# Mutating an antibody Fv against Calag_0801

The starting design is an antibody Fv that sits across strands and loops of its target, the UPF0248 protein Calag_0801 from Caldisphaera. All structures and changes in binding are predicted, not measured.

Target: MAKKRSKIKDIISKAIYSDKKETYTITYIDRTNDYGIRLLQITTDEVFAVSNWAITLNDNETVIPIHRIVEIKDNDGKILWKKGVK

Starting design: VH: EVQLQQSGGELAKPGASVKMSCKSSGYNLTTRNVHWAKQAAGAGLEWIGYIVPNLGIAAYNAAFKGKATLAADKSSSTAYMAAAALTSEDSAVYYCAREKSRALDYWGQGTTLTVSS VL: DVLMTQAPLTLPVSLGDQASISCRSSQALLNWDGLNYLEWYLQKPGQSPALLIYKASKRFSGVPDRFSGSGSGTDFTLKISRVEAEDLGVYYCFQNLYLPLTFGGGTKLEIK

Backbone model:
């Protein structure tokens, strides 16, 4: 649990805080819908901050728990992290 | 500039199948979900479902399960909707739309499907 | 399914009037994050729908400030402070929280 969150945080932090203009695509699960699972996507240029527990988006209102992330991919399509793999 | 360019109108016989396309430009298709909606003549909008082009995973409104199939081709930057076993009730304009910030921010121009009697 | 009910069905106006369109949902649209996932779209004659408002009150880029969205829970309103000819068309509310996602039945804004 802690290792997964640390890895996810480090990957996202690299996109946000480095001098490079790398943009990653994050796919996550929305489970607030009792009638099913919904998948949503954001890109790291929409992220204001990341912690071990959550991502905060640039609107300063939207929060995505880290444990809901299922995949992070770079701009070239390379998988940087995927839930349940490796 | 973000654009979703849909394929041209279709004329189909009852019982046939059609496949319509939604080509994206101005952004990377794999970064955003694509939604589809139906609007019959003189009617409102009805949500069909969405596809996650990055994963090839789709979800459907139960009303369109078995009728509509969603797909995406990353190499051509194109999302697709196929409709099977067509009847006159399937005659409508079909739209694709991009999802960003949990909103449908850009829409295609629509594809008109006419199913003859 | 979440039923989205719009009123009025048809809204006749003169140019320069204020217009107000209601949307009510059969379930609260307030998410655990404190946001209401309710959108407004305008479909002008012969065109595809275009996003006006998302998250109940946020204007999409390029949308004039005469458009404002408000409301929470089950009760939402779109207001147009001074109607212009380019505002004519059908307005749809849309809930983007519960599957299946659902549109309201539409409100046609037209000239008296």
């Amino acid at each position: 649990m802690a290792k997964k969150r640390s890895k996810i945080k480090d990957i996202i932090s690299k996109a946000i805080y480095s001098d490079k203009k790398e943009t990653y695509t994050i796919t996550y699960i929305d489970r607030t819908n009792d009638y099913g699972i919904r998948l949503l996507q954001i890109t790291t240029d929409e992220v204001f901050a990341v912690s071990n527990w959550a991502i905060t988006l640039n609107d300063n209102e939207t929060v995505i728990p880290i444990h809901r992330i299922v995949e992070i991919k770079d701009n070239d399509g390379k998988i940087l992290w995927k839930k349940g793999v490796k | 500039e973000v654009q979703l360019q849909q394929s041209g109108g279709e004329l189909a016989k009852p019982g046939a199948s059609v496949k319509m396309s939604c080509k994206s430009s101005g952004y990377n298709l794999t970064t955003r979900n694509v939604h589809w909606a139906k609007q019959a003549a003189g009617a409102g909008l009805e949500w069909i479902g969405y596809i996650v082009p990055n994963l090839g995973i789709a979800a459907y409104n139960a009303a369109f399960k078995g009728k509509a199939t969603l797909a995406a081709d990353k190499s051509s930057s194109t999302a697709y909707m196929a409709a099977a076993a067509l009847t006159s009730e399937d005659s409508a304009v079909y739209y694709c739309a991009r999802e960003k910030s949990r909103a449908l921010d850009y829409w295609g121009q629509g594809t008109t499907l006419t199913v003859s009697s | 399914d979440v039923l989205m009910t719009q009123a009025p069905l048809t809204l006749p106006v003169s140019l320069g009037d204020q217009a107000s369109i209601s949307c009510r949902s059969s379930q609260a649209l307030l998410n655990w994050d404190g946001l209401n996932y309710l959108e407004w779209y305008l479909q002008k004659p012969g065109q595809s729908p275009a996003l006006l408002i998302y998250k109940a009150s946020k204007r999409f880029s390029g949308v004039p400030d005469r458009f404002s969205g408000s409301g929470s829970g089950t009760d939402f309103t779109l207001k147009i402070s001074r109607v212009e000819a380019e505002d004519l068309g059908v307005y749809y509310c849309f809930q983007n929280l519960y599957l299946p996602l659902t549109f309201g039945g539409g409100t046609k804004l037209e000239i008296k």

Numbering is sequential along each chain, and binder residues are marked heavy or light. Target Arg38 is central, forming a salt bridge with heavy Glu99, hydrogen-bonding to light Asn96 and resting against heavy Tyr50, light Leu99 and light Leu101. Beside it, heavy Asn33 and Tyr50 hydrogen-bond to the backbone of target Leu39.

## Round 1: heavy Glu99Leu and Arg102Glu

In CDR-H3, heavy Glu99 pairs with target Arg38, and heavy Arg102 with target Asp30. Summary of the prediction: a large setback. No reliable pose emerges, plausibly because both charge pairings are destroyed.

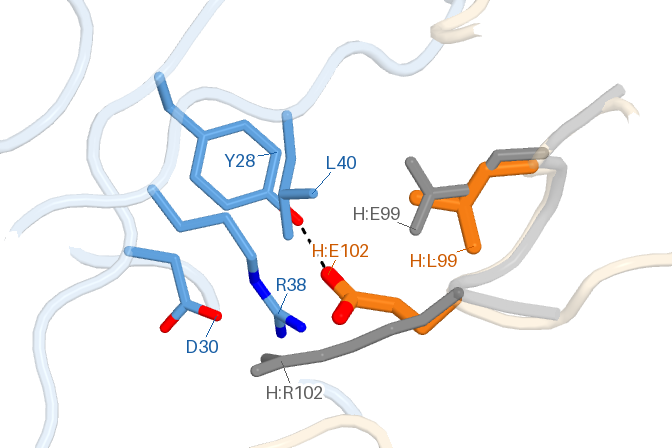
Heavy Glu99Leu and Arg102Glu, old side chains gray and new orange, with target Asp30, Arg38 and Leu40 in blue. Each close-up shows one of several predicted models, with close polar atoms joined by dashes; the text follows the consensus of the predictions, so the two can differ.

## Round 2: heavy Ser101Gln and light Leu97His

Heavy Ser101 grazes target Glu46, while light Leu97 skims target Asp30, Thr32, Asn33 and Arg38. Modeling suggests that the binder gains affinity, and this variant becomes the baseline.

The glutamine hydrogen-bonds to target Glu46 and packs against it and target Leu57, while the histidine makes little contact. Glutamine's longer reach is a likely contributor, though neither mutation is tested alone.

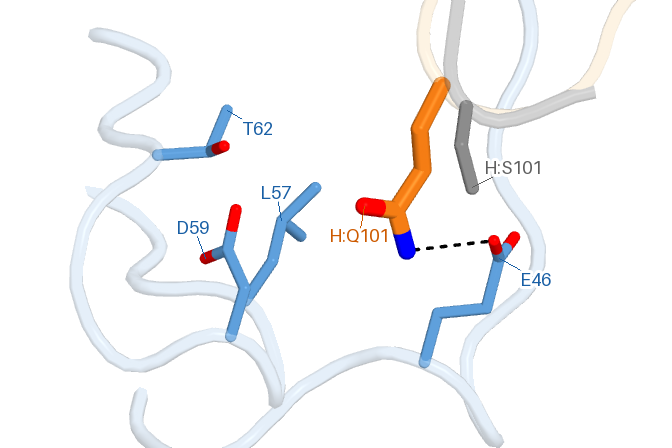
Heavy Ser101Gln with target Glu46 and Leu57.

## Round 3: light Leu35Arg and Leu101Tyr

Light Leu35 lies against target Glu61 and Thr62, and light Leu101 against target Arg38. This variant of the baseline is predicted to be a much weaker binder.

The new arginine pairs with target Glu61 and the tyrosine hydrogen-bonds to target Arg38, but heavy Glu99 loses its salt bridge. The bulky ring may disturb that central pairing.

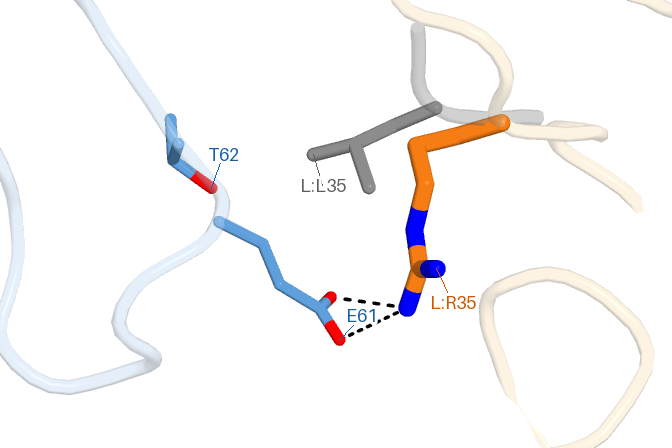
Light Leu35Arg with target Glu61 and Thr62.

## Round 4: light Tyr37Asn and His97Gln

Light Tyr37 brushes target Thr62, and light His97 just reaches target Thr32 and Arg38. Following these mutations, computed binding is enhanced, and both join the baseline.

The asparagine has no lasting contact, while light Gln97 makes a backbone hydrogen bond with target Arg31. New hydrogen bonds also link heavy Thr30 to target Lys73, heavy Tyr50 to the target Ile37 backbone, and light Asp1 to target Tyr35. Such scattered gains suggest the whole Fv settles differently.

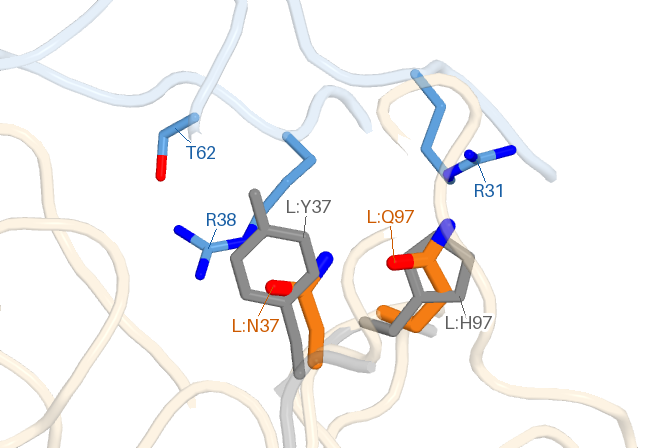
Light Tyr37Asn and His97Gln with target Arg31, Arg38 and Thr62.

## Round 5: heavy Arg32Tyr and light Leu99Phe

Heavy Arg32 pairs with target Glu46 and hydrogen-bonds to target Thr43. Light Leu99 touches target Arg38 and makes a backbone hydrogen bond with target Asn33. With these mutations, the Fv is expected to bind far less tightly.

The tyrosine only hydrogen-bonds to target Glu46, and the phenylalanine trades the backbone bond for packing against target Tyr35. Aromatic bulk apparently cannot replace the lost polar interactions.

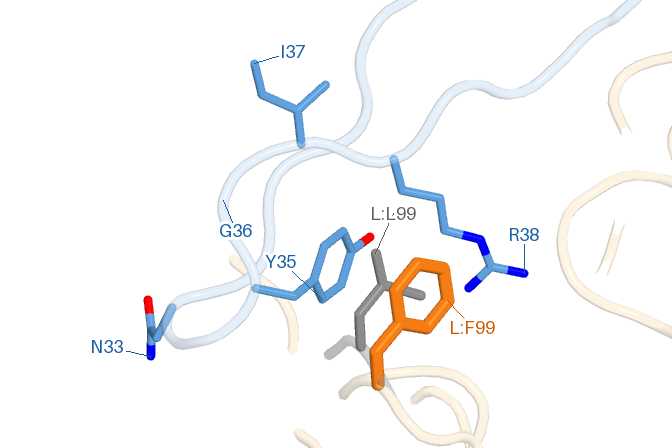
Light Leu99Phe with target Asn33, Tyr35 and Arg38.

## Round 6: heavy His35Phe and Glu99Lys

Heavy His35 grazes target Arg38, the salt-bridge partner of heavy Glu99. Flagging this pair: probably far looser than the baseline. The modeled pose is uncertain, but a lysine facing arginine would be expected to repel it.

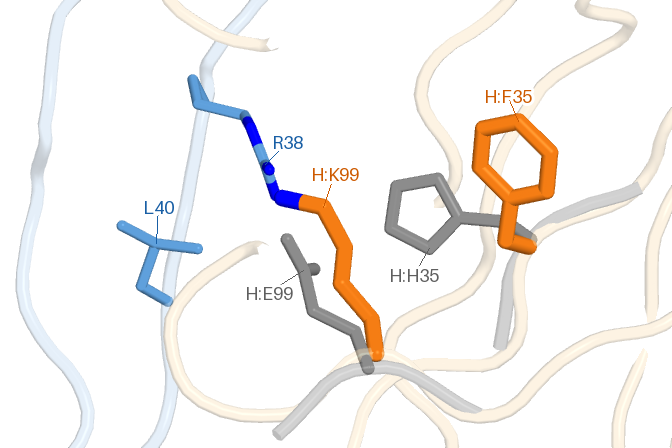
Heavy His35Phe and Glu99Lys, overlaid on the baseline pose, with target Arg38 and Leu40.

## Round 7: heavy Asn33Ser and light Tyr98Trp

Heavy Asn33 hydrogen-bonds to the target Leu39 backbone, and light Tyr98 leans on target Arg31. Summary for this pair: a predicted setback.

Serine seems too short to keep the backbone bond. The tryptophan lies against target Thr32 and Asn33 instead, and light Gln97 also releases target Arg31.

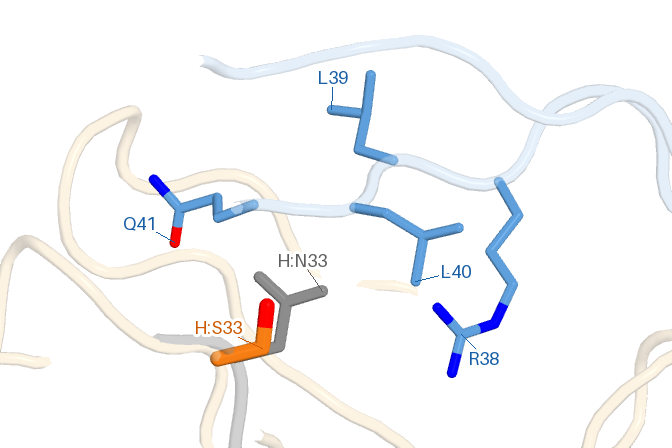
Heavy Asn33Ser with target Leu39 and Gln41.

## Round 8: heavy Leu55Tyr and light Lys55Gly

Heavy Leu55 skims target Thr27, Leu39 and Glu71, and light Lys55 brushes target Thr62. Modeling suggests a large loss of affinity.

The tyrosine packs against target Thr27 and hydrogen-bonds to target Glu71, while the glycine has no stable partner. Heavy Thr30, Tyr50 and Ile57 each lose contacts, perhaps outweighing the local gain.

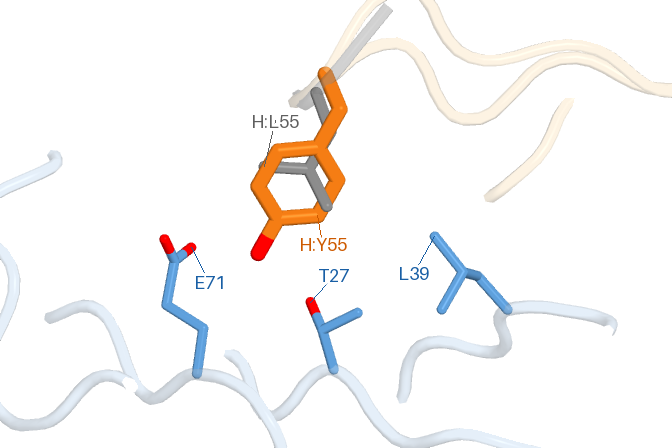
Heavy Leu55Tyr with target Thr27, Leu39 and Glu71.

## Round 9: heavy Val52Lys and Asn54Glu

Heavy Val52 covers target Leu39 and Gln41. Heavy Asn54 hydrogen-bonds to target Glu71 and touches target Lys73. Against the baseline, this variant is a far weaker predicted binder.

No dependable pose results. Likely liabilities are a charge pressed against hydrophobic target Leu39 and an acid facing target Glu71.

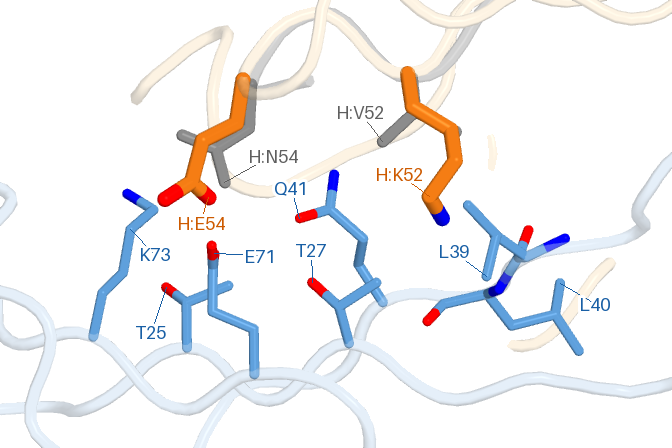
Heavy Val52Lys and Asn54Glu, overlaid on the baseline pose, with target Leu39, Gln41, Glu71 and Lys73.

## Round 10: light Asp33Ile and Asn96Glu

Light Asp33 hydrogen-bonds to the target Val63 backbone, and light Asn96 to target Arg38. Following these mutations, predicted binding is reduced.

Isoleucine packs against target Thr62 and Val63, but its side chain cannot hydrogen-bond. The glutamate gains a salt bridge with target Arg38, apparently too little to offset this and the bonds lost at heavy Thr30, heavy Tyr50 and light Asp1.

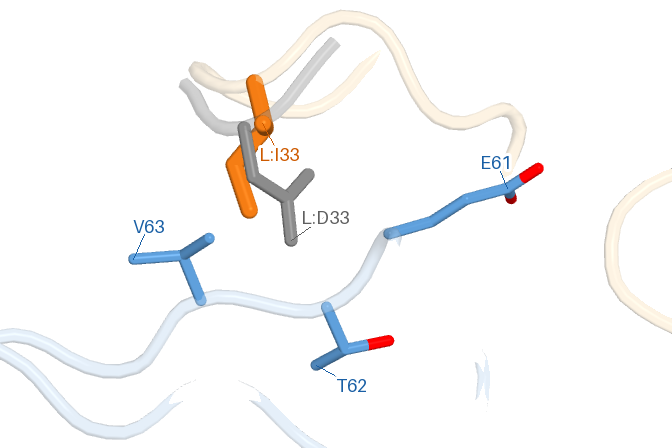
Light Asp33Ile with target Thr62 and Val63.

## Round 11: heavy Asn33Leu and light Pro100Ile

Heavy Asn33 holds the target Leu39 backbone, and light Pro100 rests on target Tyr35. With this pair, the Fv is expected to bind much less tightly.

The leucine swaps that hydrogen bond for packing against target Leu40 and Gln41, and the isoleucine finds no steady contact. Heavy Glu99 also loses target Arg38, which may account for the size of the drop.

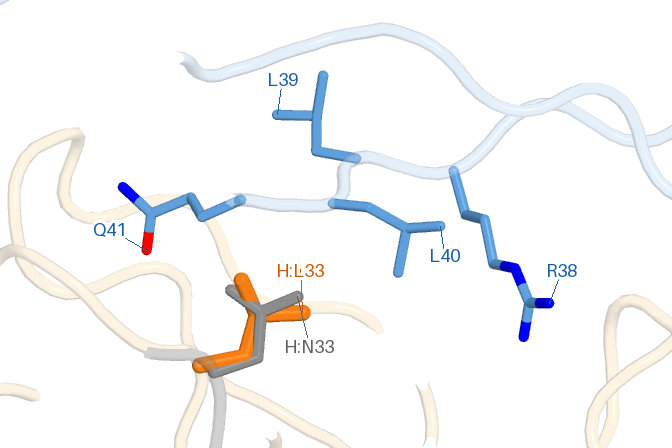
Heavy Asn33Leu with target Leu39, Leu40 and Gln41.

## Round 12: heavy Thr30Ser and light Leu99Gln

Heavy Thr30 hydrogen-bonds to target Lys73, while light Leu99 engages target Asn33 and Arg38. Flagging these mutations: probably looser than the baseline in the model.

Serine keeps a hydroxyl yet loses the bond. Glutamine still touches target Arg38, but backbone bonds with target Asn33 and Arg31 disappear, suggesting that CDR-L3 shifts.

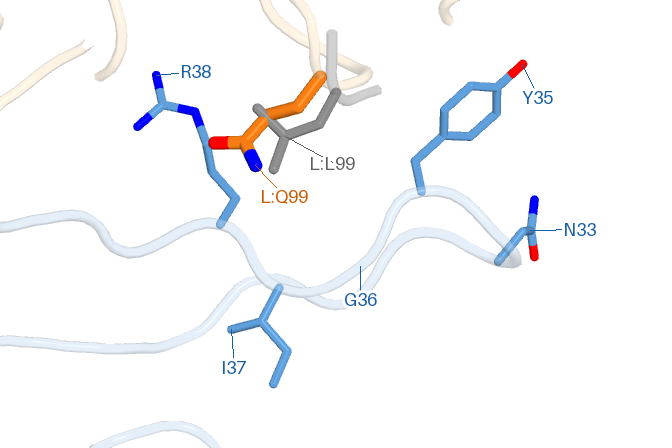
Light Leu99Gln with target Asn33, Tyr35 and Arg38.

## Round 13: light Lys55Val and Tyr98His

Light Lys55 just reaches target Thr62, and light Tyr98 lies against target Arg31. Summary of the computed change: a large setback.

The valine makes no lasting contact, the smaller histidine ring only grazes target Arg31 and Asn33, and heavy Thr30 and Tyr50 lose hydrogen bonds. These contacts do not fully explain so large a drop.

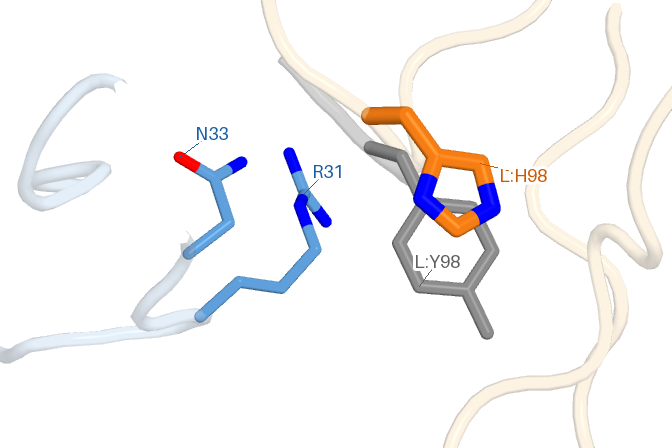
Light Tyr98His with target Arg31 and Asn33.

## Round 14: heavy Thr31Glu and light Asp33Gly

Heavy Thr31 sits against target Thr25 and Thr43, and light Asp33 holds the target Val63 backbone. Modeling suggests that the binder loses affinity.

The glutamate keeps only target Thr43, and the glycine lets go of target Val63. Both edges of the interface probably loosen.

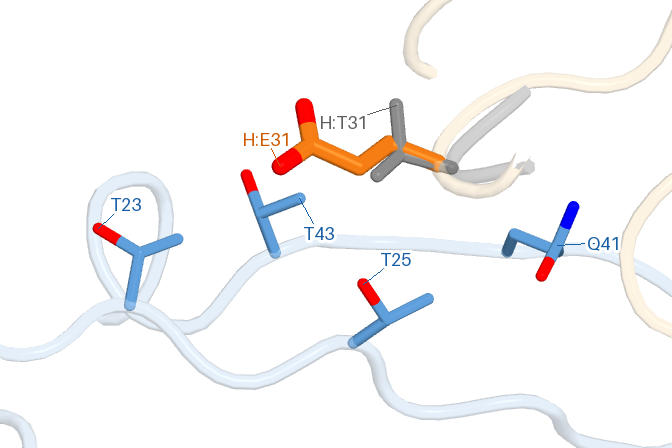
Heavy Thr31Glu with target Thr25 and Thr43.

## Round 15: heavy Tyr50Trp and light Tyr98Leu

Heavy Tyr50 flanks target Arg38 and hydrogen-bonds to the backbone of target Ile37 and Leu39. Light Tyr98 rests on target Arg31. This variant of the baseline is predicted to be a much weaker binder.

Tryptophan keeps the packing but loses the backbone bonds, presumably for want of a hydroxyl. The leucine leaves target Arg31, as does light Gln97.

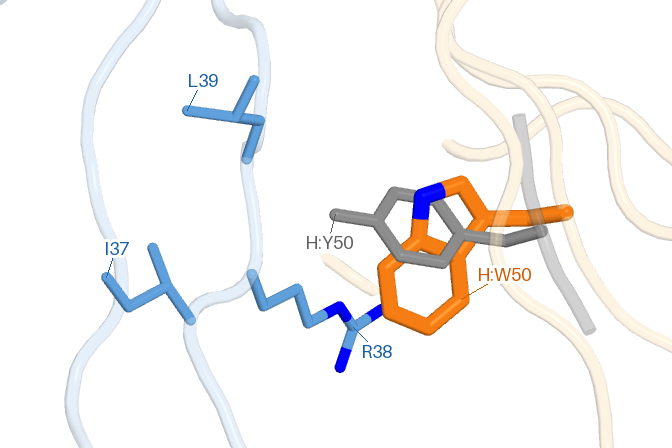
Heavy Tyr50Trp with target Ile37, Arg38 and Leu39.

## The resulting design

The best predicted design is the round 4 baseline, which differs from the start by heavy Ser101Gln, light Tyr37Asn and light Leu97Gln (by way of histidine). Its interface is modeled with confidence.

Final design: VH: EVQLQQSGGELAKPGASVKMSCKSSGYNLTTRNVHWAKQAAGAGLEWIGYIVPNLGIAAYNAAFKGKATLAADKSSSTAYMAAAALTSEDSAVYYCAREKQRALDYWGQGTTLTVSS VL: DVLMTQAPLTLPVSLGDQASISCRSSQALLNWDGLNNLEWYLQKPGQSPALLIYKASKRFSGVPDRFSGSGSGTDFTLKISRVEAEDLGVYYCFQNQYLPLTFGGGTKLEIK

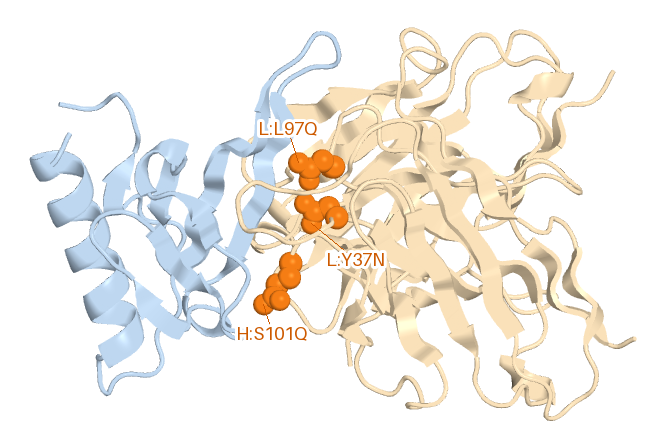
The final complex, target pale blue and binder pale orange, with side chains that differ from the start as orange spheres.

## What this target wants

Mutations come in pairs here, so preferences at single positions are inferences. The predictions most consistently favor an acid at heavy 99 facing target Arg38: every variant that replaces it or breaks its salt bridge fares far worse. They also favor side chains that hydrogen-bond to target backbone, namely heavy Tyr50, heavy Asn33 and light Asp33.

Around this core, they favor heavy Arg32 and a long polar residue at heavy 101 for target Glu46, heavy Arg102 for target Asp30, and compact, uncharged residues at heavy 52 and 54. In CDR-L3, light Gln97, Tyr98, Leu99 and Pro100 suit target Arg31, Asn33 and Tyr35.

The predictions disfavor reversing paired charges, trading backbone hydrogen bonds for hydrophobic packing and, for unclear reasons, replacing light Lys55. A new salt bridge or aromatic contact is unlikely to help when it displaces the existing network.